Engineer: The target is an N-acetylmuramoyl-L-alanine amidase from Bacillales, possibly just one domain: MVAITEDFIPISNTNRPGTVLAPTHVTVHETANTDVGADAAMHADYVKGQDAQDRQVSWHYTVDDETIIQHLPNDEIGWHAGSEGNDQSVGIELCVNQNGNFAQTRAQAVELIQMLMSDLNVSLENVVTH

The starting nanobody, numbered sequentially, is: QVQLQESGGGLVQAGGSLRLSCAASGTIVSDRIMGWYRQAPGKEREFVAAINSGGGTNYADSVKGRFTISRDNAKNTVYLQMNSLKPEDTAVYYCAVDERDYPGPGPYDYWGQGTQVTVSS

Here is the predicted structure of the unmutated complex.
């Protein structure tokens, strides 16, 4: 069983558009942030903050070696993958922080992806990277 | 290899308009987060506007309704249309690109050299 912590972007924040998503895909990303401490909790704070609003970015899940945090409901659009990807997919960010155990992060990501495939009726063919 | 070149700055009277351009090479503006920032002497660089890869835009409160960010993908260029200019808009304007697919804390990856905008009363 995968444990997910909900920590949603406030509805009033401009990087939470509120547009309905009917997901057909899951898009897997890496955070690209190797800094010590760049874990799921830090990204949850970031995505609720002013810089994420200024840049107009948002996504559904961040995964690190200890936690999975959900930032948006699966039925709302996130801005993580360009126009087509945003309109069709739930976005997952894998942390790559230097002080993290990426093998454990990957194991948690696999469990999350399997849950989403089942819950959203998404085939493995439609789990994409980028 | 990424280069951003701003142009279109200059001296303009209050109430006037300017259009800034940011021509990009070594990156594709339609696939990136592009931003405009400005810095007046003795002040910190501040956010003006951004456009994301999905076409979503955001603006600083001080410029909403007066400034518009847009892009022309065929020219690989981002624009800032500045209308109803005020002396308070006087600053060096910088274009920036975030090459990361997914943002986190930290600066934009590349910045232009800036273009001066001076608004006289």
């Amino acid at each position: 069983m995968v444990a997910i912590t909900e920590d949603f972007i406030p509805i009033s924040n401009t990087n939470r558009p509120g547009t309905v998503l009917a997901p057909t895909h899951v898009t897997v990303h890496e955070t690209a942030n190797t800094d010590v401490g760049a874990d799921a909790a830090m990204h949850a704070d970031y995505v609720k903050g002013q810089d994420a609003q200024d840049r107009q970015v948002s996504w559904h899940y961040t995964v690190d070696d200890e936690t999975i945090i959900q930032h948006l409901p699966n039925d709302e659009i996130g801005w993580h993958a360009g126009s087509e990807g945003n309109d069709q997919s739930v976005g997952i960010e894998l942390c790559v922080n230097q002080n993290g155990n990426f093998a454990q992060t990957r194991a948690q990501a696999v469990e999350l992806i399997q849950m989403l495939m089942s819950d959203l009726n998404v085939s493995l063919e439609n789990v994409v990277t980028h | 290899q990424v280069q951003l070149q701003e142009s279109g700055g200059g001296l303009v009277q209050a109430g006037g308009s300017l259009r800034l351009s940011c021509a990009a090479s070594g990156t594709i503006v339609s696939d990136r987060i592009m931003g405009w920032y400005r810095q007046a002497p003795g002040k910190e660089r501040e956010f003006v506007a951004a456009i994301n890869s999905g076409g979503g835009t955001n603006y600083a409160d001080s410029v909403k309704g007066r400034f518009t960010i847009s892009r022309d993908n065929a020219k690989n260029t981002v624009y800032l249309q500045m209308n109803s200019l005020k002396p308070e808009d006087t600053a060096v304007y910088y274009c920036a690109v975030d090459e990361r697919d997914y943002p986190g804390p930290g600066p934009y990856d590349y910045w232009g050299q800036g273009t001066q905008v001076t608004v006289s009363s």

Analyst: All structures and binding effects here are computed estimates that experiments would have to confirm.

Engineer: Binder G104 in CDR3 grazes target H43 and Y46, while P105 rests on M42 and Y46. True or false: G104E/P105L is predicted to bind less well than the starting sequence.

Analyst: False; it is predicted to bind about as well, so the parent sequence stays. E104 reaches target N33, and L105 keeps Y46 but loses M42, possibly an even trade.

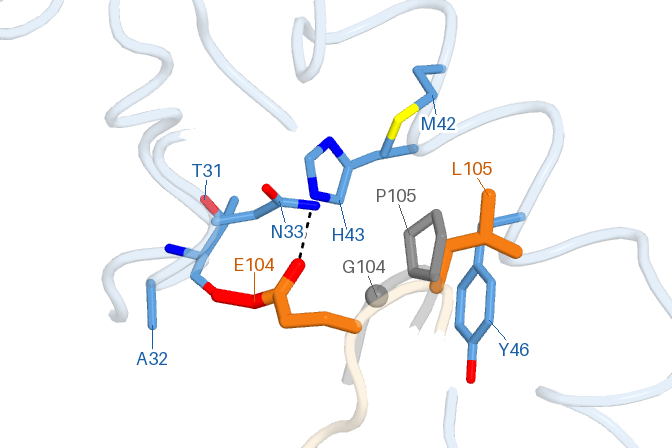
G104E/P105L near target N33, M42 and Y46, with old side chains gray, new ones orange and target residues blue. Dashes in these pictures mark polar contacts in a single prediction; a bond that most other predictions lack is treated as absent in the text.

Engineer: Binder N52 in CDR2 lies against target Q56 and hydrogen-bonds to its backbone. Would you expect N52T to loosen the hold?

Analyst: Yes, the predicted hold loosens, and no reliable pose emerges. Threonine is shorter and branched, so it may miss the bond that asparagine makes.

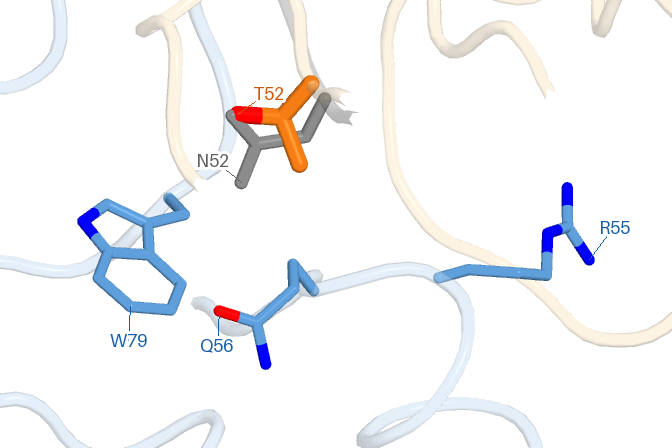
N52T beside target R55, Q56 and W79.

Engineer: In CDR2, G54 skims target G82, S83 and N86, and G56 skims Q56. What does G54Y/G56L do to binding?

Analyst: Predicted binding holds steady. Y54 meets target W79 and S83 and hydrogen-bonds to N86. L56 touches W79 and bonds through its backbone to Q56. Binder N52 loses its hydrogen bond and I33 its contact with target V57, perhaps cancelling those gains.

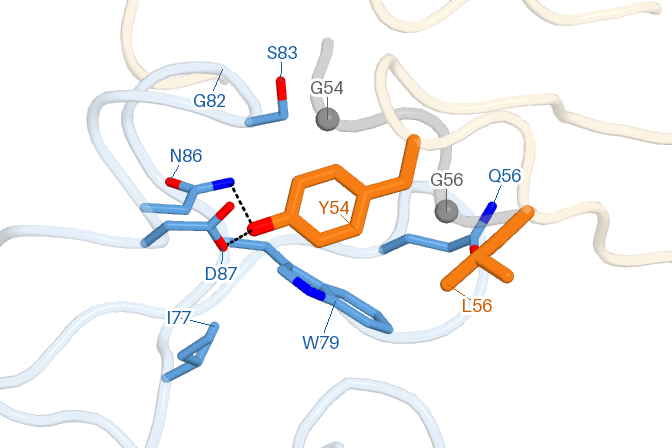
G54Y/G56L with target Q56, W79, S83 and N86.

Engineer: In CDR3, Y102 leans on target H29, and Y108 on R55. Would Y102T/Y108I be worth keeping?

Analyst: No, predicted binding declines, with no dependable pose. Two aromatic rings disappear together, so this design cannot tell us which matters.

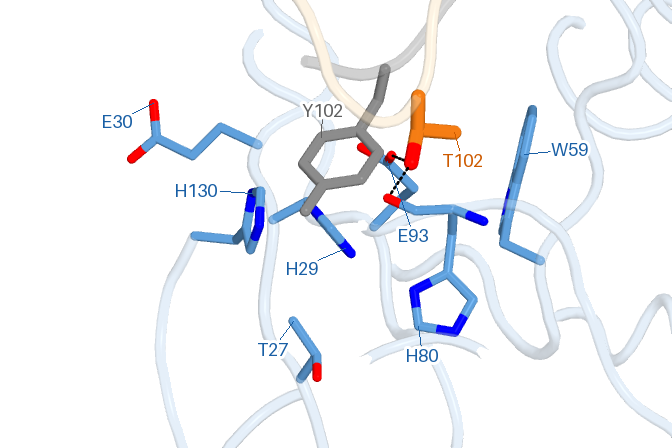
Y102T near target H29, E30 and E93.

Engineer: Binder G54 sits at the edge of target G82, S83 and N86. Is G54A predicted to improve on the parent sequence?

Analyst: No, they come out roughly equal. Alanine only brushes S83 and N86, and binder D101 picks up target H130. A methyl group seems to fit but add little.

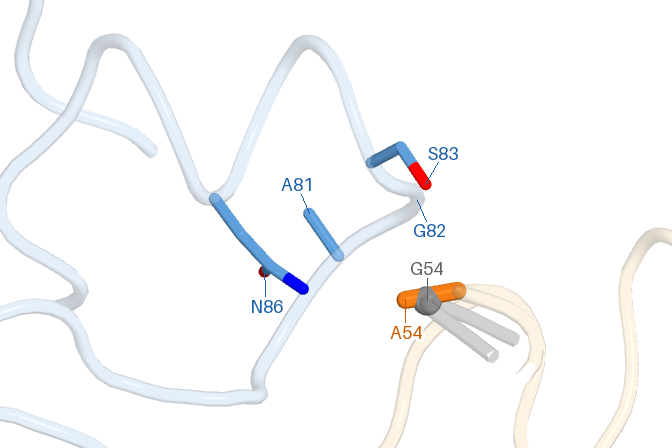
G54A beside target G82, S83 and N86.

Engineer: Binder Y108 lies against target R55. True or false: Y108D is predicted to weaken binding.

Analyst: True, and the pose becomes uncertain. Aspartate might seem a natural partner for arginine, but its charge apparently cannot replace the ring's broad contact.

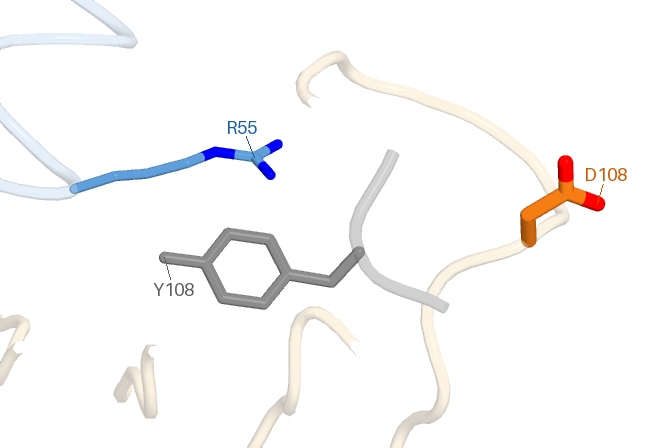
Y108D laid onto the parent sequence's pose, beside target R55.

Engineer: Would you expect Y108I, at that same contact with R55, to loosen the hold?

Analyst: Yes, the computed hold loosens, again without a convincing pose. Neither negative charge nor hydrophobic bulk suffices, which suggests that arginine's flat, charged end favors an aromatic face. This mutation could also account for the Y102T/Y108I result.

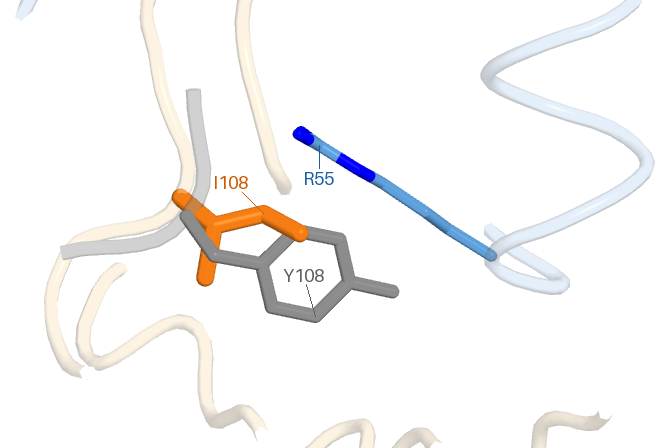
Y108I beside target R55.

Engineer: Binder N58 in CDR2 bonds to the backbone of target Q53 and touches Q56. Y102 contacts H29, and P107 in CDR3 grazes R55. What does N58T/Y102Q/P107E do?

Analyst: It weakens predicted binding and leaves the pose unresolved. A hydrogen bond, a ring contact and proline's stiffness are all at stake, and their effects cannot be separated.

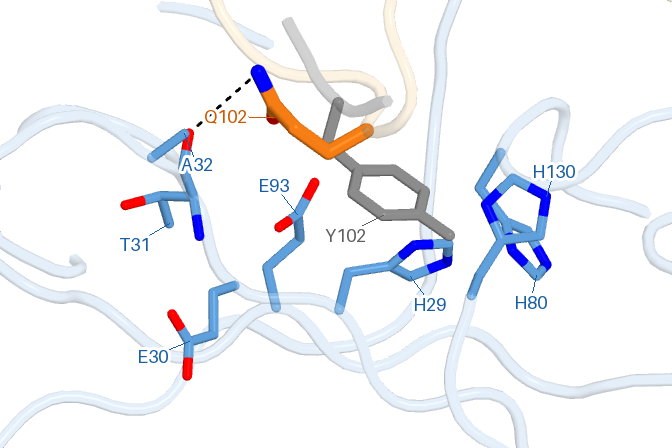
Y102Q among target H29, E30, H80 and E93.

Engineer: Binder N58 meets target Q53 and Q56, P105 meets M42 and Y46, and Y108 meets R55. Would N58R/P105Y/Y108D be worth adopting?

Analyst: No, predicted binding falls sharply, with no trustworthy pose. Y108D is already unfavorable alone, and the two larger side chains may add crowding.

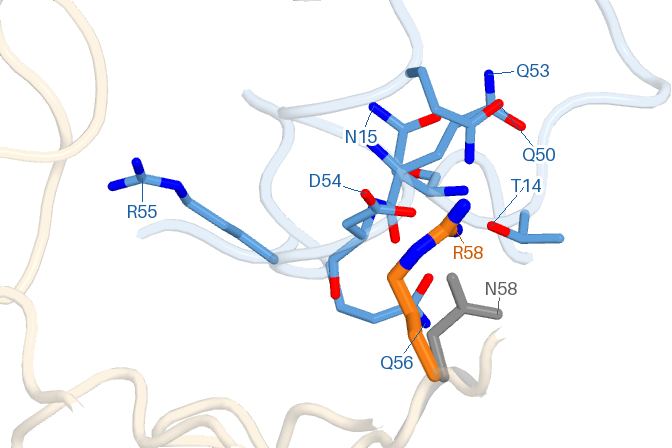
N58R laid onto the parent sequence's pose, near target Q53, D54, R55 and Q56.

Engineer: Binder G56 skims target Q56, Y102 touches H29, and the backbone of G106 in CDR3 bonds to R55. Is G56L/Y102H/G106S predicted to be an improvement?

Analyst: Yes, it is a predicted improvement and becomes the parent sequence. L56 nestles against target Q56 and W79, with a backbone bond to Q56. H102 contacts H29, E30 and E93 and bonds to the E30 backbone, while S106 preserves the R55 bond. Binder N58 also gains a bond to the target D54 backbone. The wider network may explain the gain, but no single mutation can claim it.

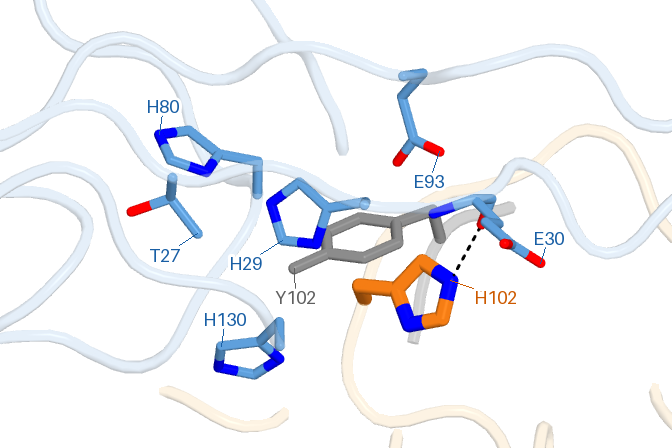
Y102H among target H29, E30 and E93.

Engineer: Binder M34 in CDR1 has no lasting target contact, and P103 in CDR3 sits against V57, W59 and H80. True or false: M34A/P103G is predicted to bind less well.

Analyst: False; it is predicted to bind better, and both mutations carry forward. A34 still makes no steady contact, and G103 only grazes target Y46 and W59. Binder H102 leaves target H29, and binder R100 escapes the like charge of target R55. Lost packing does not explain a gain, though glycine may let the loop settle more comfortably.

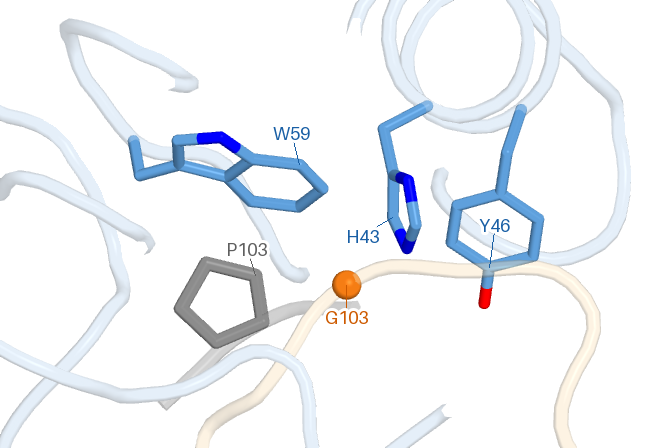
P103G near target H43, Y46 and W59, with the old binder laid onto the new pose.

Engineer: Binder G54 now skims target A81 and S83, and D101 in CDR3 rests on H80 and A81. Would you expect G54K/D101E to loosen the hold?

Analyst: Yes, the predicted hold loosens greatly, so the parent sequence stays. K54 touches target S83 and forms a salt bridge with D87, and E101 bonds to the G82 backbone. But position 101 gives up its packing, and binder S53 loses a bond to the A81 backbone. The longer side chains may disturb a close fit, and either could be responsible.

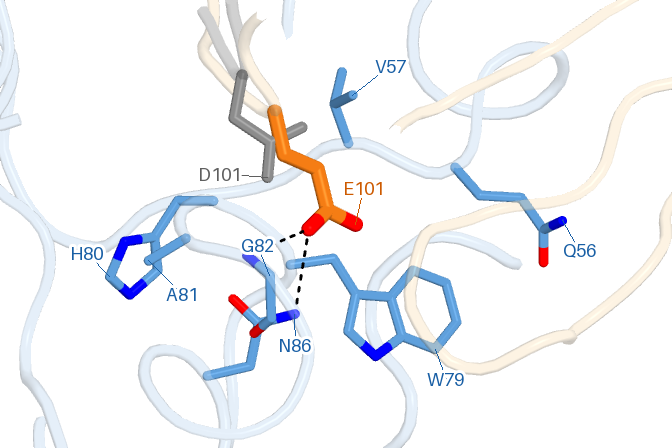
D101E near target H80, A81 and G82.

Engineer: Binder G104 grazes target H43, Y46 and R55, and the S106 backbone bonds to R55. What does G104H/S106Q do?

Analyst: Nothing notable in the prediction, so neither is kept. Both new residues touch target N33, and Q106 hydrogen-bonds to N33 and D35 while retaining the R55 bond. Such polar contacts may merely replace bonds to water.

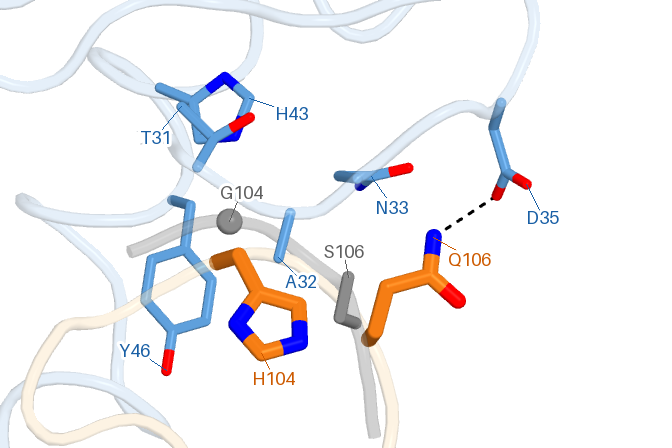
G104H/S106Q near target N33, D35, H43 and Y46.

Engineer: Binder H102 now bonds to the backbone of target T31. Would H102Y be worth keeping?

Analyst: Yes, predicted binding improves, making this the parent sequence. The restored tyrosine lies against target A81, G82 and H130, whereas it originally touched H29. The altered loop seems to offer a surface that suits the larger ring.

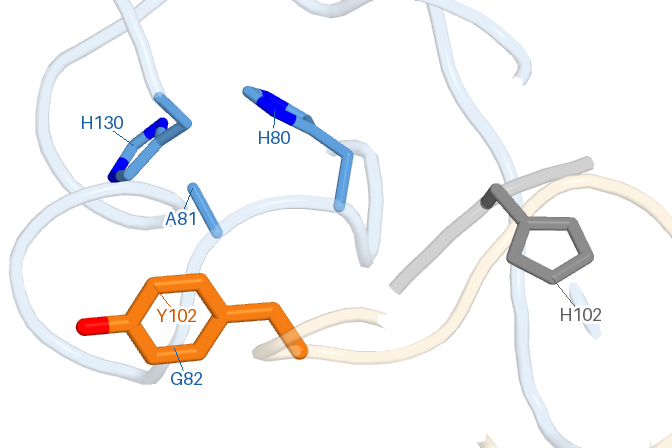
H102Y beside target A81, G82 and H130, with the old binder laid onto the new pose.

Engineer: In CDR2, S53 now just brushes target G82, and G54 has no steady contact. Is S53G/G54Y predicted to improve on the parent sequence?

Analyst: Yes, predicted binding improves, and both carry forward. G53 makes no lasting contact, while Y54 covers target G82 and S83 and hydrogen-bonds to N86. Binder L56 loses its backbone bond to Q56. Since G54Y/G56L was neutral earlier, tyrosine may need the neighboring glycine or the intervening changes.

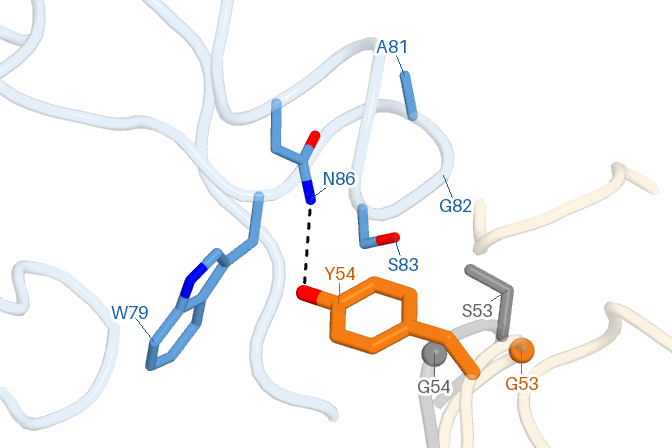
S53G/G54Y near target G82, S83 and N86.

Engineer: Binder R100 in CDR3 now touches target H29, bonds to the E30 backbone and forms a salt bridge with E93. True or false: R100D is predicted to weaken binding.

Analyst: True, the predicted loss is large. D100 only grazes target H130. Binder G104 also loses its backbone bond to R55, and P107 its contact with Y46. A short, negative side chain probably cannot anchor the loop in this acidic spot.

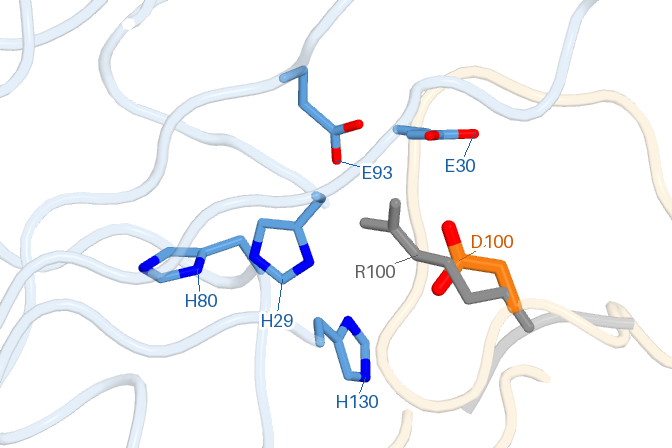
R100D near target H29, E30, E93 and H130.

Engineer: Which design is best overall?

Analyst: The one carrying M34A/S53G/G54Y/G56L/P103G/G106S, with Y102 restored. It is predicted to bind far better than the starting nanobody, through a confidently modelled interface: QVQLQESGGGLVQAGGSLRLSCAASGTIVSDRIAGWYRQAPGKEREFVAAINGYGLTNYADSVKGRFTISRDNAKNTVYLQMNSLKPEDTAVYYCAVDERDYGGPSPYDYWGQGTQVTVSS

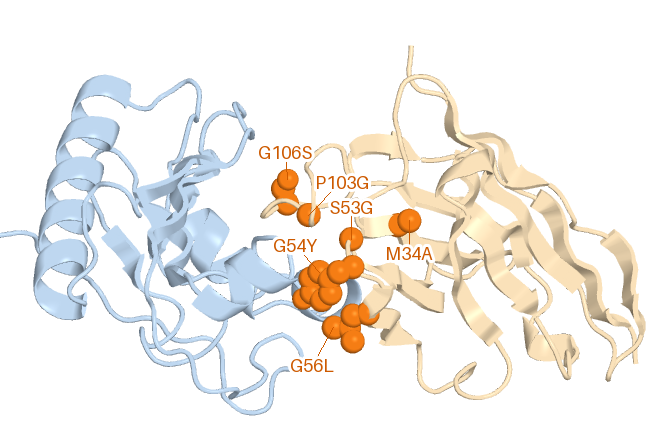
The final complex, with the target pale blue, the binder pale orange and side chains that differ from the start as orange spheres.

Engineer: What does this target want from a binder?

Analyst: The predictions favor surrounding target R55 with an aromatic ring at binder 108, a salt bridge from D98, packing from I33, and backbone bonds from 104 and 106. They favor a long, positive side chain at 100, reaching target E30 and E93. Tyrosines at 102 and 54 cover target A81 to S83, with Y54 also bonding to N86.

Binder P105 supplies packing against target T31, H43, W59 and E93, and P107 against Y46. Binder N58 and framework F47 hold target D54. Glycines at 53 and 103 accompany gains, though neither is tested alone.

The predictions argue against aspartate at 100, aspartate or isoleucine at 108, threonine at 52, and the G54K/D101E pair. Extra polar contacts around target N33 bring no evident benefit.